# Nanobody design against a putative Oscillatoria acuminata regulator

The target is a putative transcriptional regulator from Oscillatoria acuminata, possibly just one domain of it.

Target sequence: MSSVSAAVAPMIVWRLKIMMAIKDINSRELAEITGLAYGTITKLRTQDPSRIDVGTLNLLCMALDCTPGDLLEFVPDEN

Starting nanobody (VHH): QVQLVESGGALVQPGGSLRLSCAASGFTVSDHTMRWYRQAPGKEREWVAGMYRLLNKTSYEDSVKGRFTISRDDARNTVYLQMNSLKPEDTAVYYCNVRLERSYWGQGTQVTVSS

The predicted pose of the binder on its target:
Amino acid sequence: MSSVSAAVAPMIVWRLKIMMAIKDINSRELAEITGLAYGTITKLRTQDPSRIDVGTLNLLCMALDCTPGDLLEFVPDEN
Amino acid sequence: QVQLVESGGALVQPGGSLRLSCAASGFTVSDHTMRWYRQAPGKEREWVAGMYRLLNKTSYEDSVKGRFTISRDDARNTVYLQMNSLKPEDTAVYYCNVRLERSYWGQGTQVTVSS
Repeated sequence: MSSVSAAVAPMIVWRLKIMMAIKDINSRELAEITGLAYGTITKLRTQDPSRIDVGTLNLLCMALDCTPGDLLEFVPDEN
Repeated sequence: QVQLVESGGALVQPGGSLRLSCAASGFTVSDHTMRWYRQAPGKEREWVAGMYRLLNKTSYEDSVKGRFTISRDDARNTVYLQMNSLKPEDTAVYYCNVRLERSYWGQGTQVTVSS
């Protein structure tokens, strides 16, 4: 469904930039090993996606040797 | 203890070939992503090649594609970098790398390509 309300702030944090730093993998290496375009990797690293293809998520996890939970963190409000 | 020891660096003329070795201990190379980096004087360390565990593939930085080949010998727990058609811009200290709980690096091996 493509109907989206803009009123709700997301509590899911996209962590690709952090995981790339932890794993010491830059955008050029990640693009090469995943086969994704360099511009696609740069966009994913610098901007939070509103949706993510499961196939892309799988590629990123395999390339970074991590789990989906390393890339998508739920951070609920305390109050 | 995790240890990586690079060897095989030498002075060679342009067009020459070298094979670098990275002897590993404290872990099994076939169970992990193994990478080669290089660093020329005054420059940042740059990725050269990798053997990626989960992707089950090798990949190379554009400037070395077709000239360099990463491989491994599981019996010797050693990773190799075969370097052909060497150019002066390949001159650098070459390091192998593994990421376990943190990144581990060897001390490096010097490759110099000069007429």

The site is mostly helical. It combines a hydrophobic patch (Ile33, Met62, Ala63, Leu64), acidic residues (Glu29, Glu32, Asp65) and accessible backbone from Ile22 to Asp24. Both chains are numbered sequentially, without an antibody numbering scheme.

All structures and effects described here come from computation, not experiment. Each round makes replacements in the reference, the best nanobody so far.

## 1. R35S/R99Q

The binder's Arg35 (CDR1) hydrogen-bonds to the backbone of target Lys23 and Asp24 and forms a salt bridge with Glu29. Its Arg99 (CDR3) lies against target Ile22, bonding to that backbone. Predicted affinity is far lower, and no reliable pose emerges. Shorter, neutral side chains probably cannot maintain these links, though either replacement could be responsible.

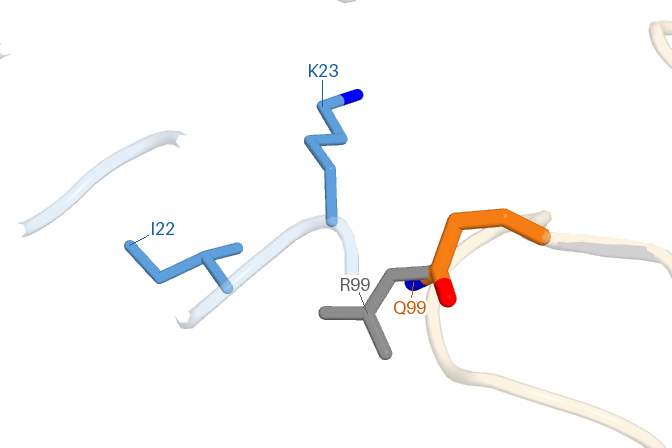
R99Q overlaid on the reference pose near Ile22 and Lys23, with the old side chain gray, the new orange and target residues blue. In every panel, a dashed line is a polar contact in that particular model; only those that persist from model to model count as bonds in the text.

## 2. R35D/L54F

Binder Arg35 pairs with target Glu29, while binder Leu54 (CDR2) rests on target Met62 and Asp65. The variant ranks far lower and cannot be placed with confidence. Aspartate may repel Glu29; the part played by phenylalanine is unresolved.

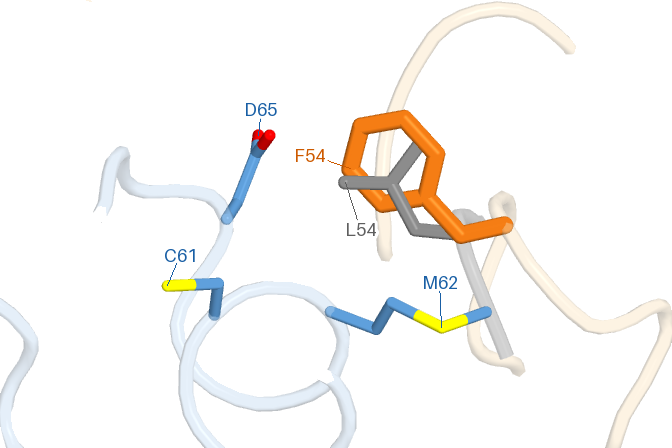
L54F overlaid on the reference pose beside target Cys61, Met62 and Asp65.

## 3. R35D/Y52R

Binder Tyr52 (CDR2) shares target Glu29 with Arg35, hydrogen-bonding to it and packing against it and Ile33. The pair is predicted to diminish binding sharply, leaving no credible pose. Moving the positive charge to position 52 apparently cannot make up for the original contacts.

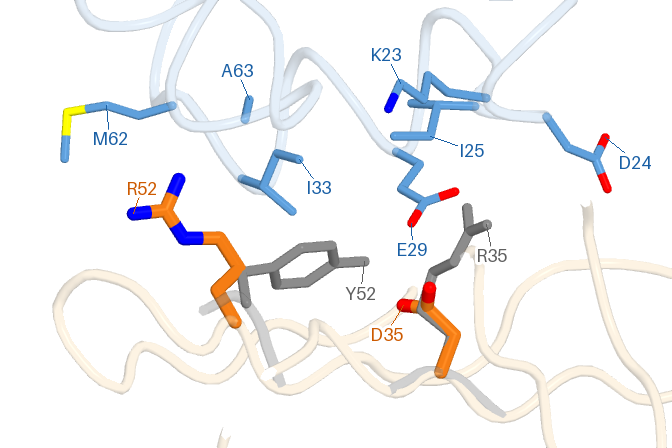
R35D/Y52R overlaid on the reference pose around target Lys23, Asp24, Glu29 and Ile33.

## 4. Y52W/L55V

The binder's Tyr52 contacts target Glu29 and Ile33, and its Leu55 (CDR2) nestles among target Ile33, Met62 and Ala63. By the model, this variant is much less likely to bind, and its placement is uncertain. Tryptophan lacks the hydroxyl and valine has less reach, so either could spoil the fit.

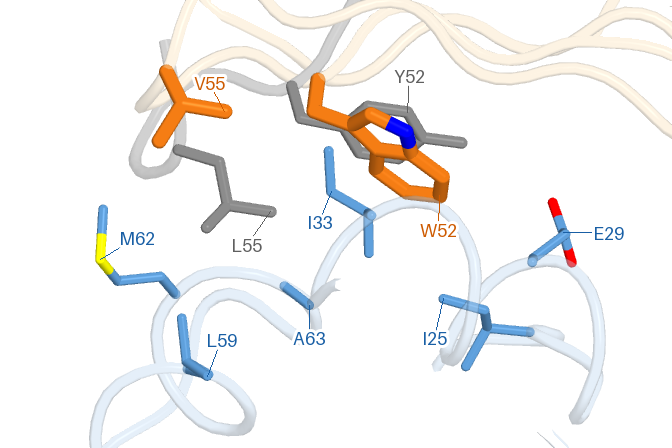
Y52W/L55V with target Glu29, Ile33, Met62 and Ala63.

## 5. E101R/R102G

Neither Glu101 nor Arg102, both in the binder's CDR3, makes a lasting target contact. Predicted affinity is higher, and this variant becomes the reference.

Arg101 only grazes target Ile22 and Lys23, and Gly102 brushes Ile22. Elsewhere, binder Thr33, Tyr37 and Arg99 gain hydrogen bonds to target Asp65, Glu29 and the Ala63 backbone, respectively. Binder Leu54 loses its packing on target Asp65, as does Ser59 on Ile33. The benefit seems indirect, perhaps through a resettled CDR3, and cannot be assigned to either replacement.

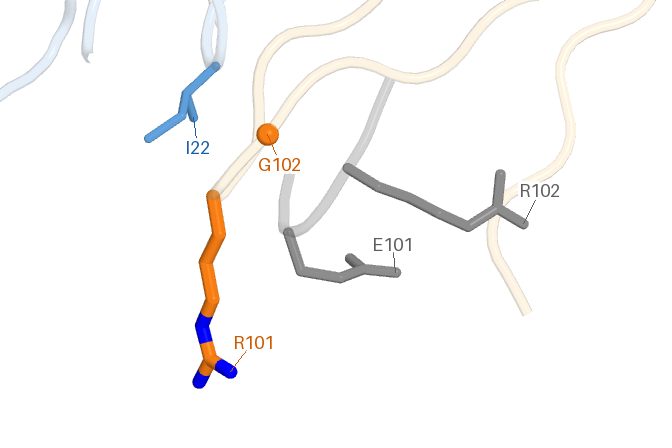
E101R/R102G beside target Ile22.

## 6. R35I/R101Y

Binder Arg35 links to target Lys23, Asp24 and Glu29, whereas Arg101 skims Ile22 and Lys23. These replacements are expected to reduce affinity.

Ile35 scarcely reaches Glu29, and Tyr101 bonds to Lys23 through its own backbone. Binder Arg99 leaves target Ala63, Leu64 and Asp65 for the Lys23 and Asp24 backbone, and binder Lys57 gains packing on Ile33. The loss of Arg35's polar network is a plausible cause, though it is not isolated.

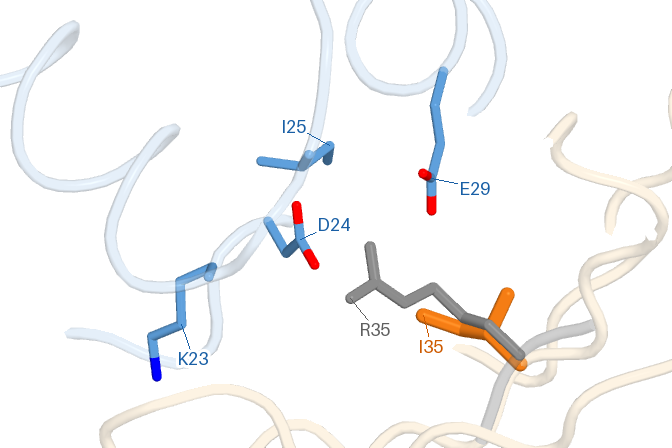
R35I with target Lys23, Asp24, Ile25 and Glu29.

## 7. R35H/L54F

Binder Arg35 bridges target Glu29 and the nearby backbone, and Leu54 touches target Met62. The design ranks far below the reference, with no dependable pose. Histidine, short and mostly neutral, probably substitutes poorly for arginine, but phenylalanine may contribute too.

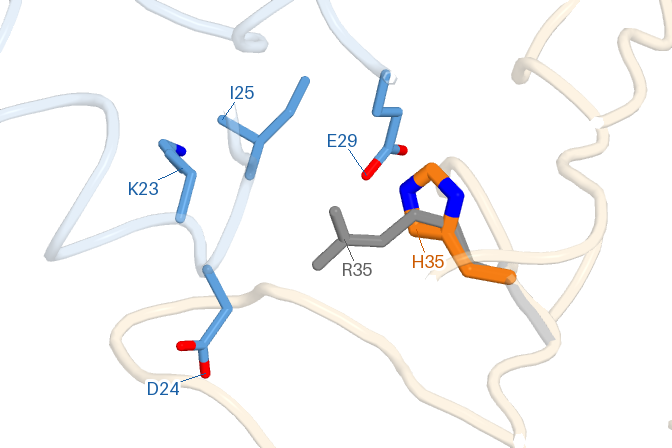
R35H overlaid on the reference pose near target Lys23, Asp24 and Glu29.

## 8. Y52F

Binder Tyr52 hydrogen-bonds to target Glu29 and packs against Ile33. Predicted affinity falls steeply, and the model settles on no pose. Only the hydroxyl is removed, which suggests that its bond to Glu29 is central to the interface.

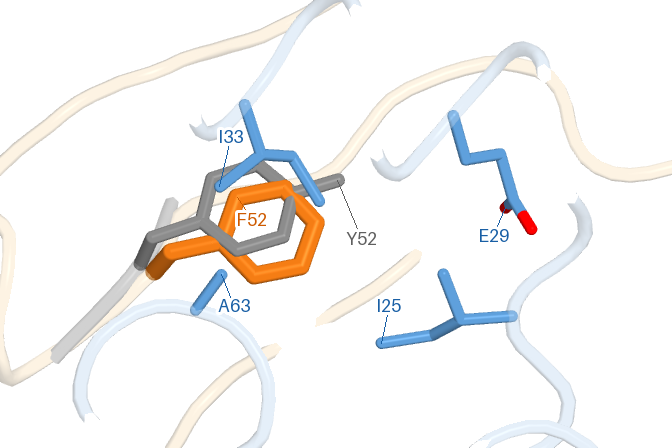
Y52F with target Ile25, Glu29, Ile33 and Ala63.

## 9. T33M/L54F

The binder's Thr33 (CDR1) hydrogen-bonds to target Asp65, and its Leu54 lies on Met62. The model finds binding far less likely and offers no trustworthy pose. Both side chains grow and may crowd this edge. Every variant with Phe54 has fared badly, but always alongside another replacement.

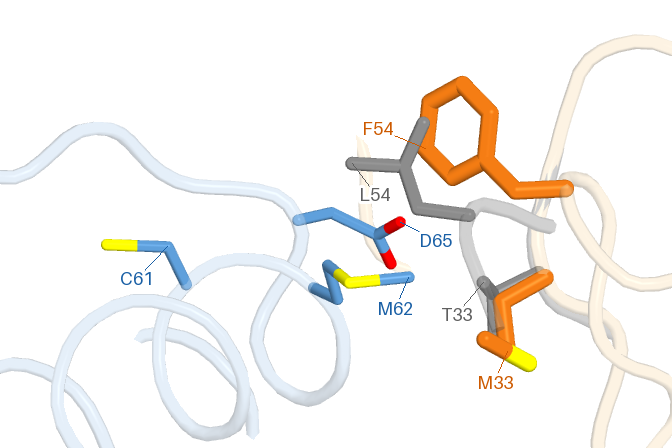
T33M/L54F overlaid on the reference pose near target Cys61, Met62 and Asp65.

## 10. L55F

Binder Leu55 fits against target Ile33, Met62 and Ala63. Phenylalanine is predicted to diminish binding greatly, and the pose becomes uncertain. Since the position stays hydrophobic, the likely problem is the larger, flatter side chain.

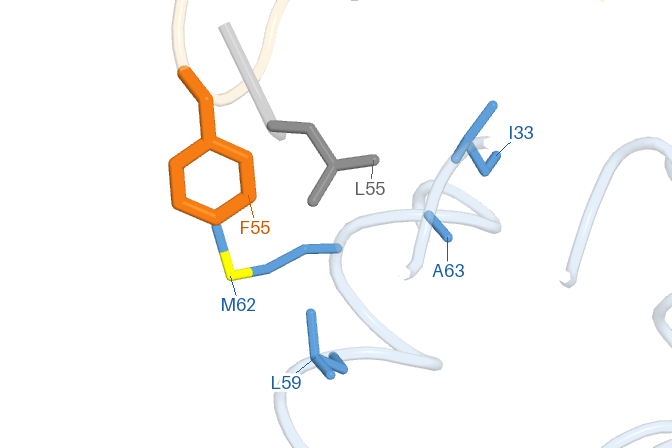
L55F overlaid on the reference pose among target Ile33, Leu59, Met62 and Ala63.

## 11. R53K/L55Y

In CDR2, binder Arg53 forms a salt bridge with target Asp65, and Leu55 occupies the hydrophobic patch. The variant ranks much lower and lacks a reliable pose. Lysine keeps the charge, so a second aromatic misfit at position 55 is the simpler explanation, although R53K is not tested alone.

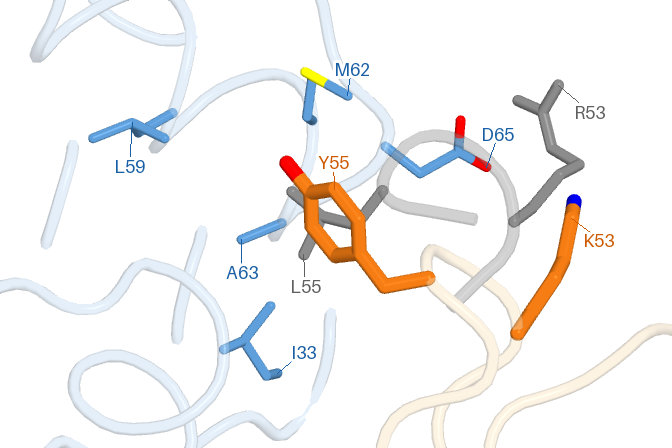
R53K/L55Y with target Ile33, Met62, Ala63 and Asp65.

## 12. R99M

Binder Arg99 packs against target Lys23 and Leu64, bonds to the Ala63 backbone and pairs with Asp65. Methionine is predicted to boost binding strongly, and it joins Arg101 and Gly102 in the new reference.

Met99 packs on Lys23, Leu64 and Asp65. Arginine's polar links disappear, as does binder Thr33's bond to Asp65. A flexible, nonpolar chain probably suits this spot because it covers Leu64 without burying a charge beside Lys23.

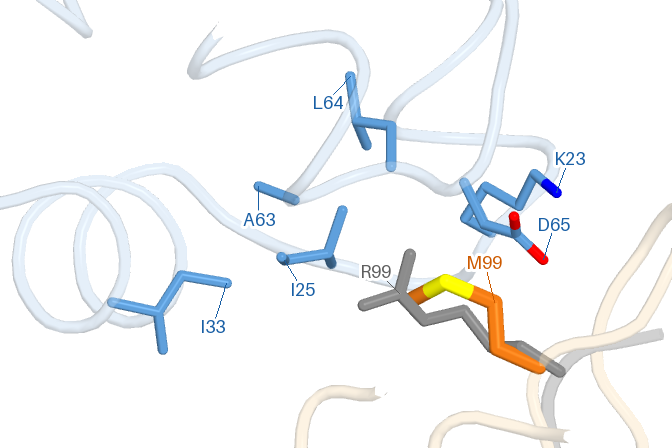
R99M with target Lys23, Ala63, Leu64 and Asp65.

## 13. N56G

Binder Asn56 (CDR2) has no persistent contact with the target. Glycine here is expected to reduce affinity severely, and no convincing pose remains. Contacts do not explain this; extra flexibility might unsettle the loop carrying Tyr52 and Leu55.

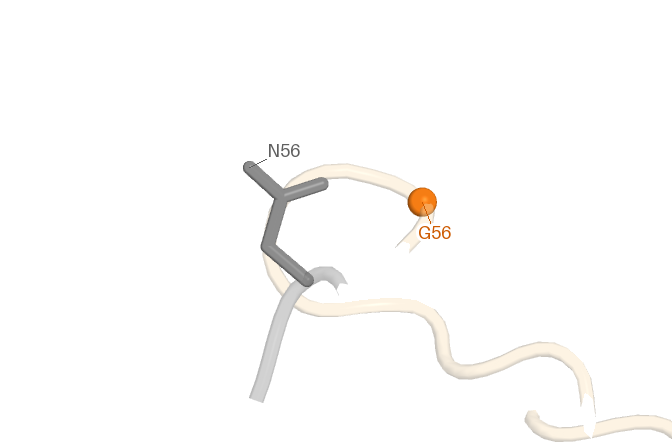
N56G overlaid on the reference pose, with no target residue near enough to draw.

## 14. L54K

Binder Leu54 leans on target Met62. Predicted affinity is essentially unchanged, so the reference keeps leucine. Lys54 preserves the Met62 packing and adds a salt bridge with Asp65. Its hydrocarbon stem seems to stand in for leucine, while the charge pair may only offset the cost of shedding water.

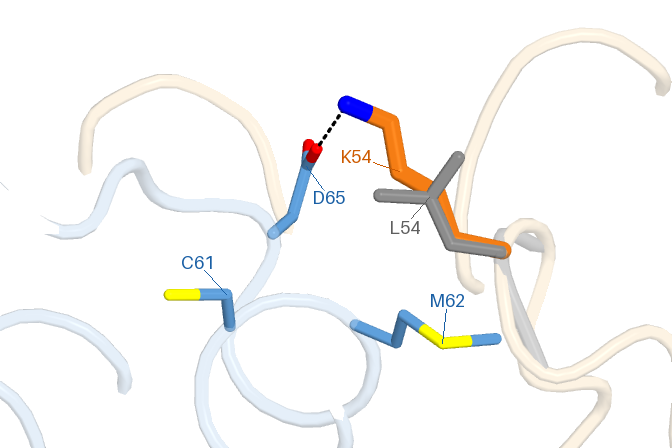
L54K with target Cys61, Met62 and Asp65.

## 15. L54R/N56G

The binder's Leu54 contacts target Met62, while its Asn56 makes no regular contact. This variant ranks far lower, without a well-defined pose. N56G does the same alone, so little can be inferred about arginine at position 54.

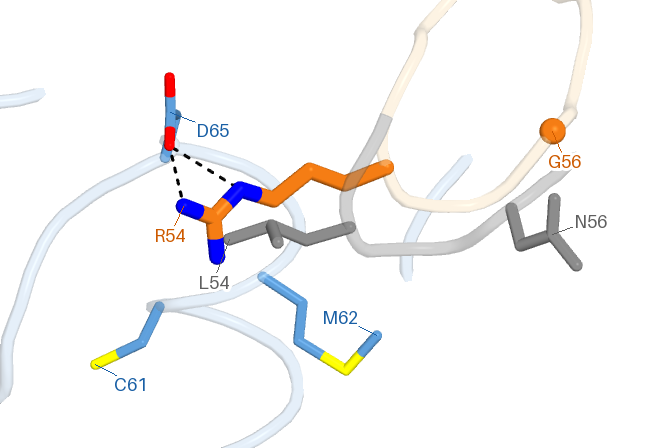
L54R/N56G near target Cys61, Met62 and Asp65.

## 16. Y52R

Binder Tyr52 bonds to target Glu29 and rests against Ile33. By the model, the arginine variant is far less likely to bind, and it cannot be reliably positioned. Although arginine could pair with Glu29, the site appears to need a rigid ring holding a hydroxyl in place.

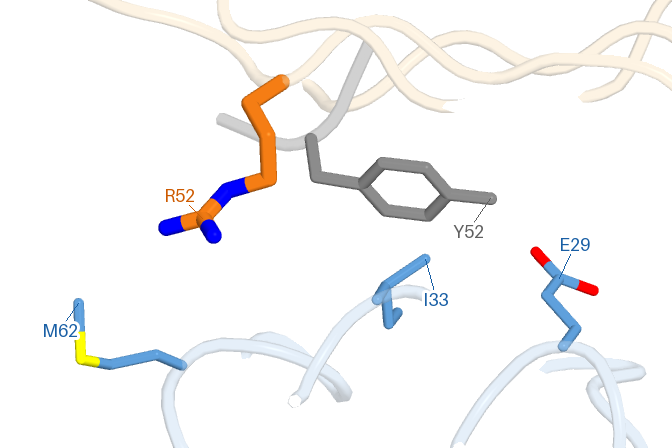
Y52R overlaid on the reference pose beside target Glu29, Ile33 and Met62.

## The best design and what the target favors

The best design carries R99M/E101R/R102G, ranks far above the start and has a confidently predicted interface.

Final sequence: QVQLVESGGALVQPGGSLRLSCAASGFTVSDHTMRWYRQAPGKEREWVAGMYRLLNKTSYEDSVKGRFTISRDDARNTVYLQMNSLKPEDTAVYYCNVMLRGSYWGQGTQVTVSS

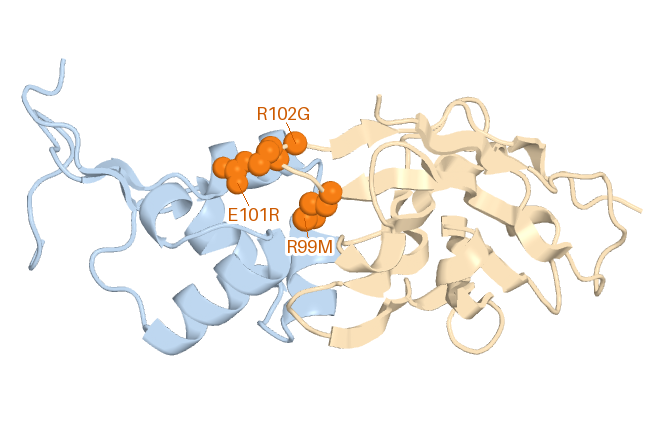
The final complex, with the target pale blue, the binder pale orange and the changed side chains as orange spheres.

The predictions favor polar partners for target Glu29 and the Lys23–Asp24 backbone, supplied by binder Arg35, Tyr37 and Tyr52. The evidence is direct for the Tyr52 hydroxyl, whereas Arg35 is only ever replaced alongside another residue. Binder Leu100 and Arg101 add backbone bonds to Lys23, and Ser103 and Trp105 bond to Asp24.

On the hydrophobic patch, the model prefers nonaromatic, nonpolar side chains: Leu55 against target Ile33, Met62 and Ala63, and methionine rather than arginine at position 99 against Leu64. Position 54 accepts leucine or lysine over Met62, and Arg101 with Gly102 is favored as a pair.

The predictions argue against removing the hydroxyl at 52, placing an aromatic ring at 55 or putting glycine at 56, and less conclusively against replacing Arg35 or using phenylalanine at 54. They give little reason to pursue salt bridges with target Asp65: adding one makes no clear difference, and the largest predicted gain gives one up.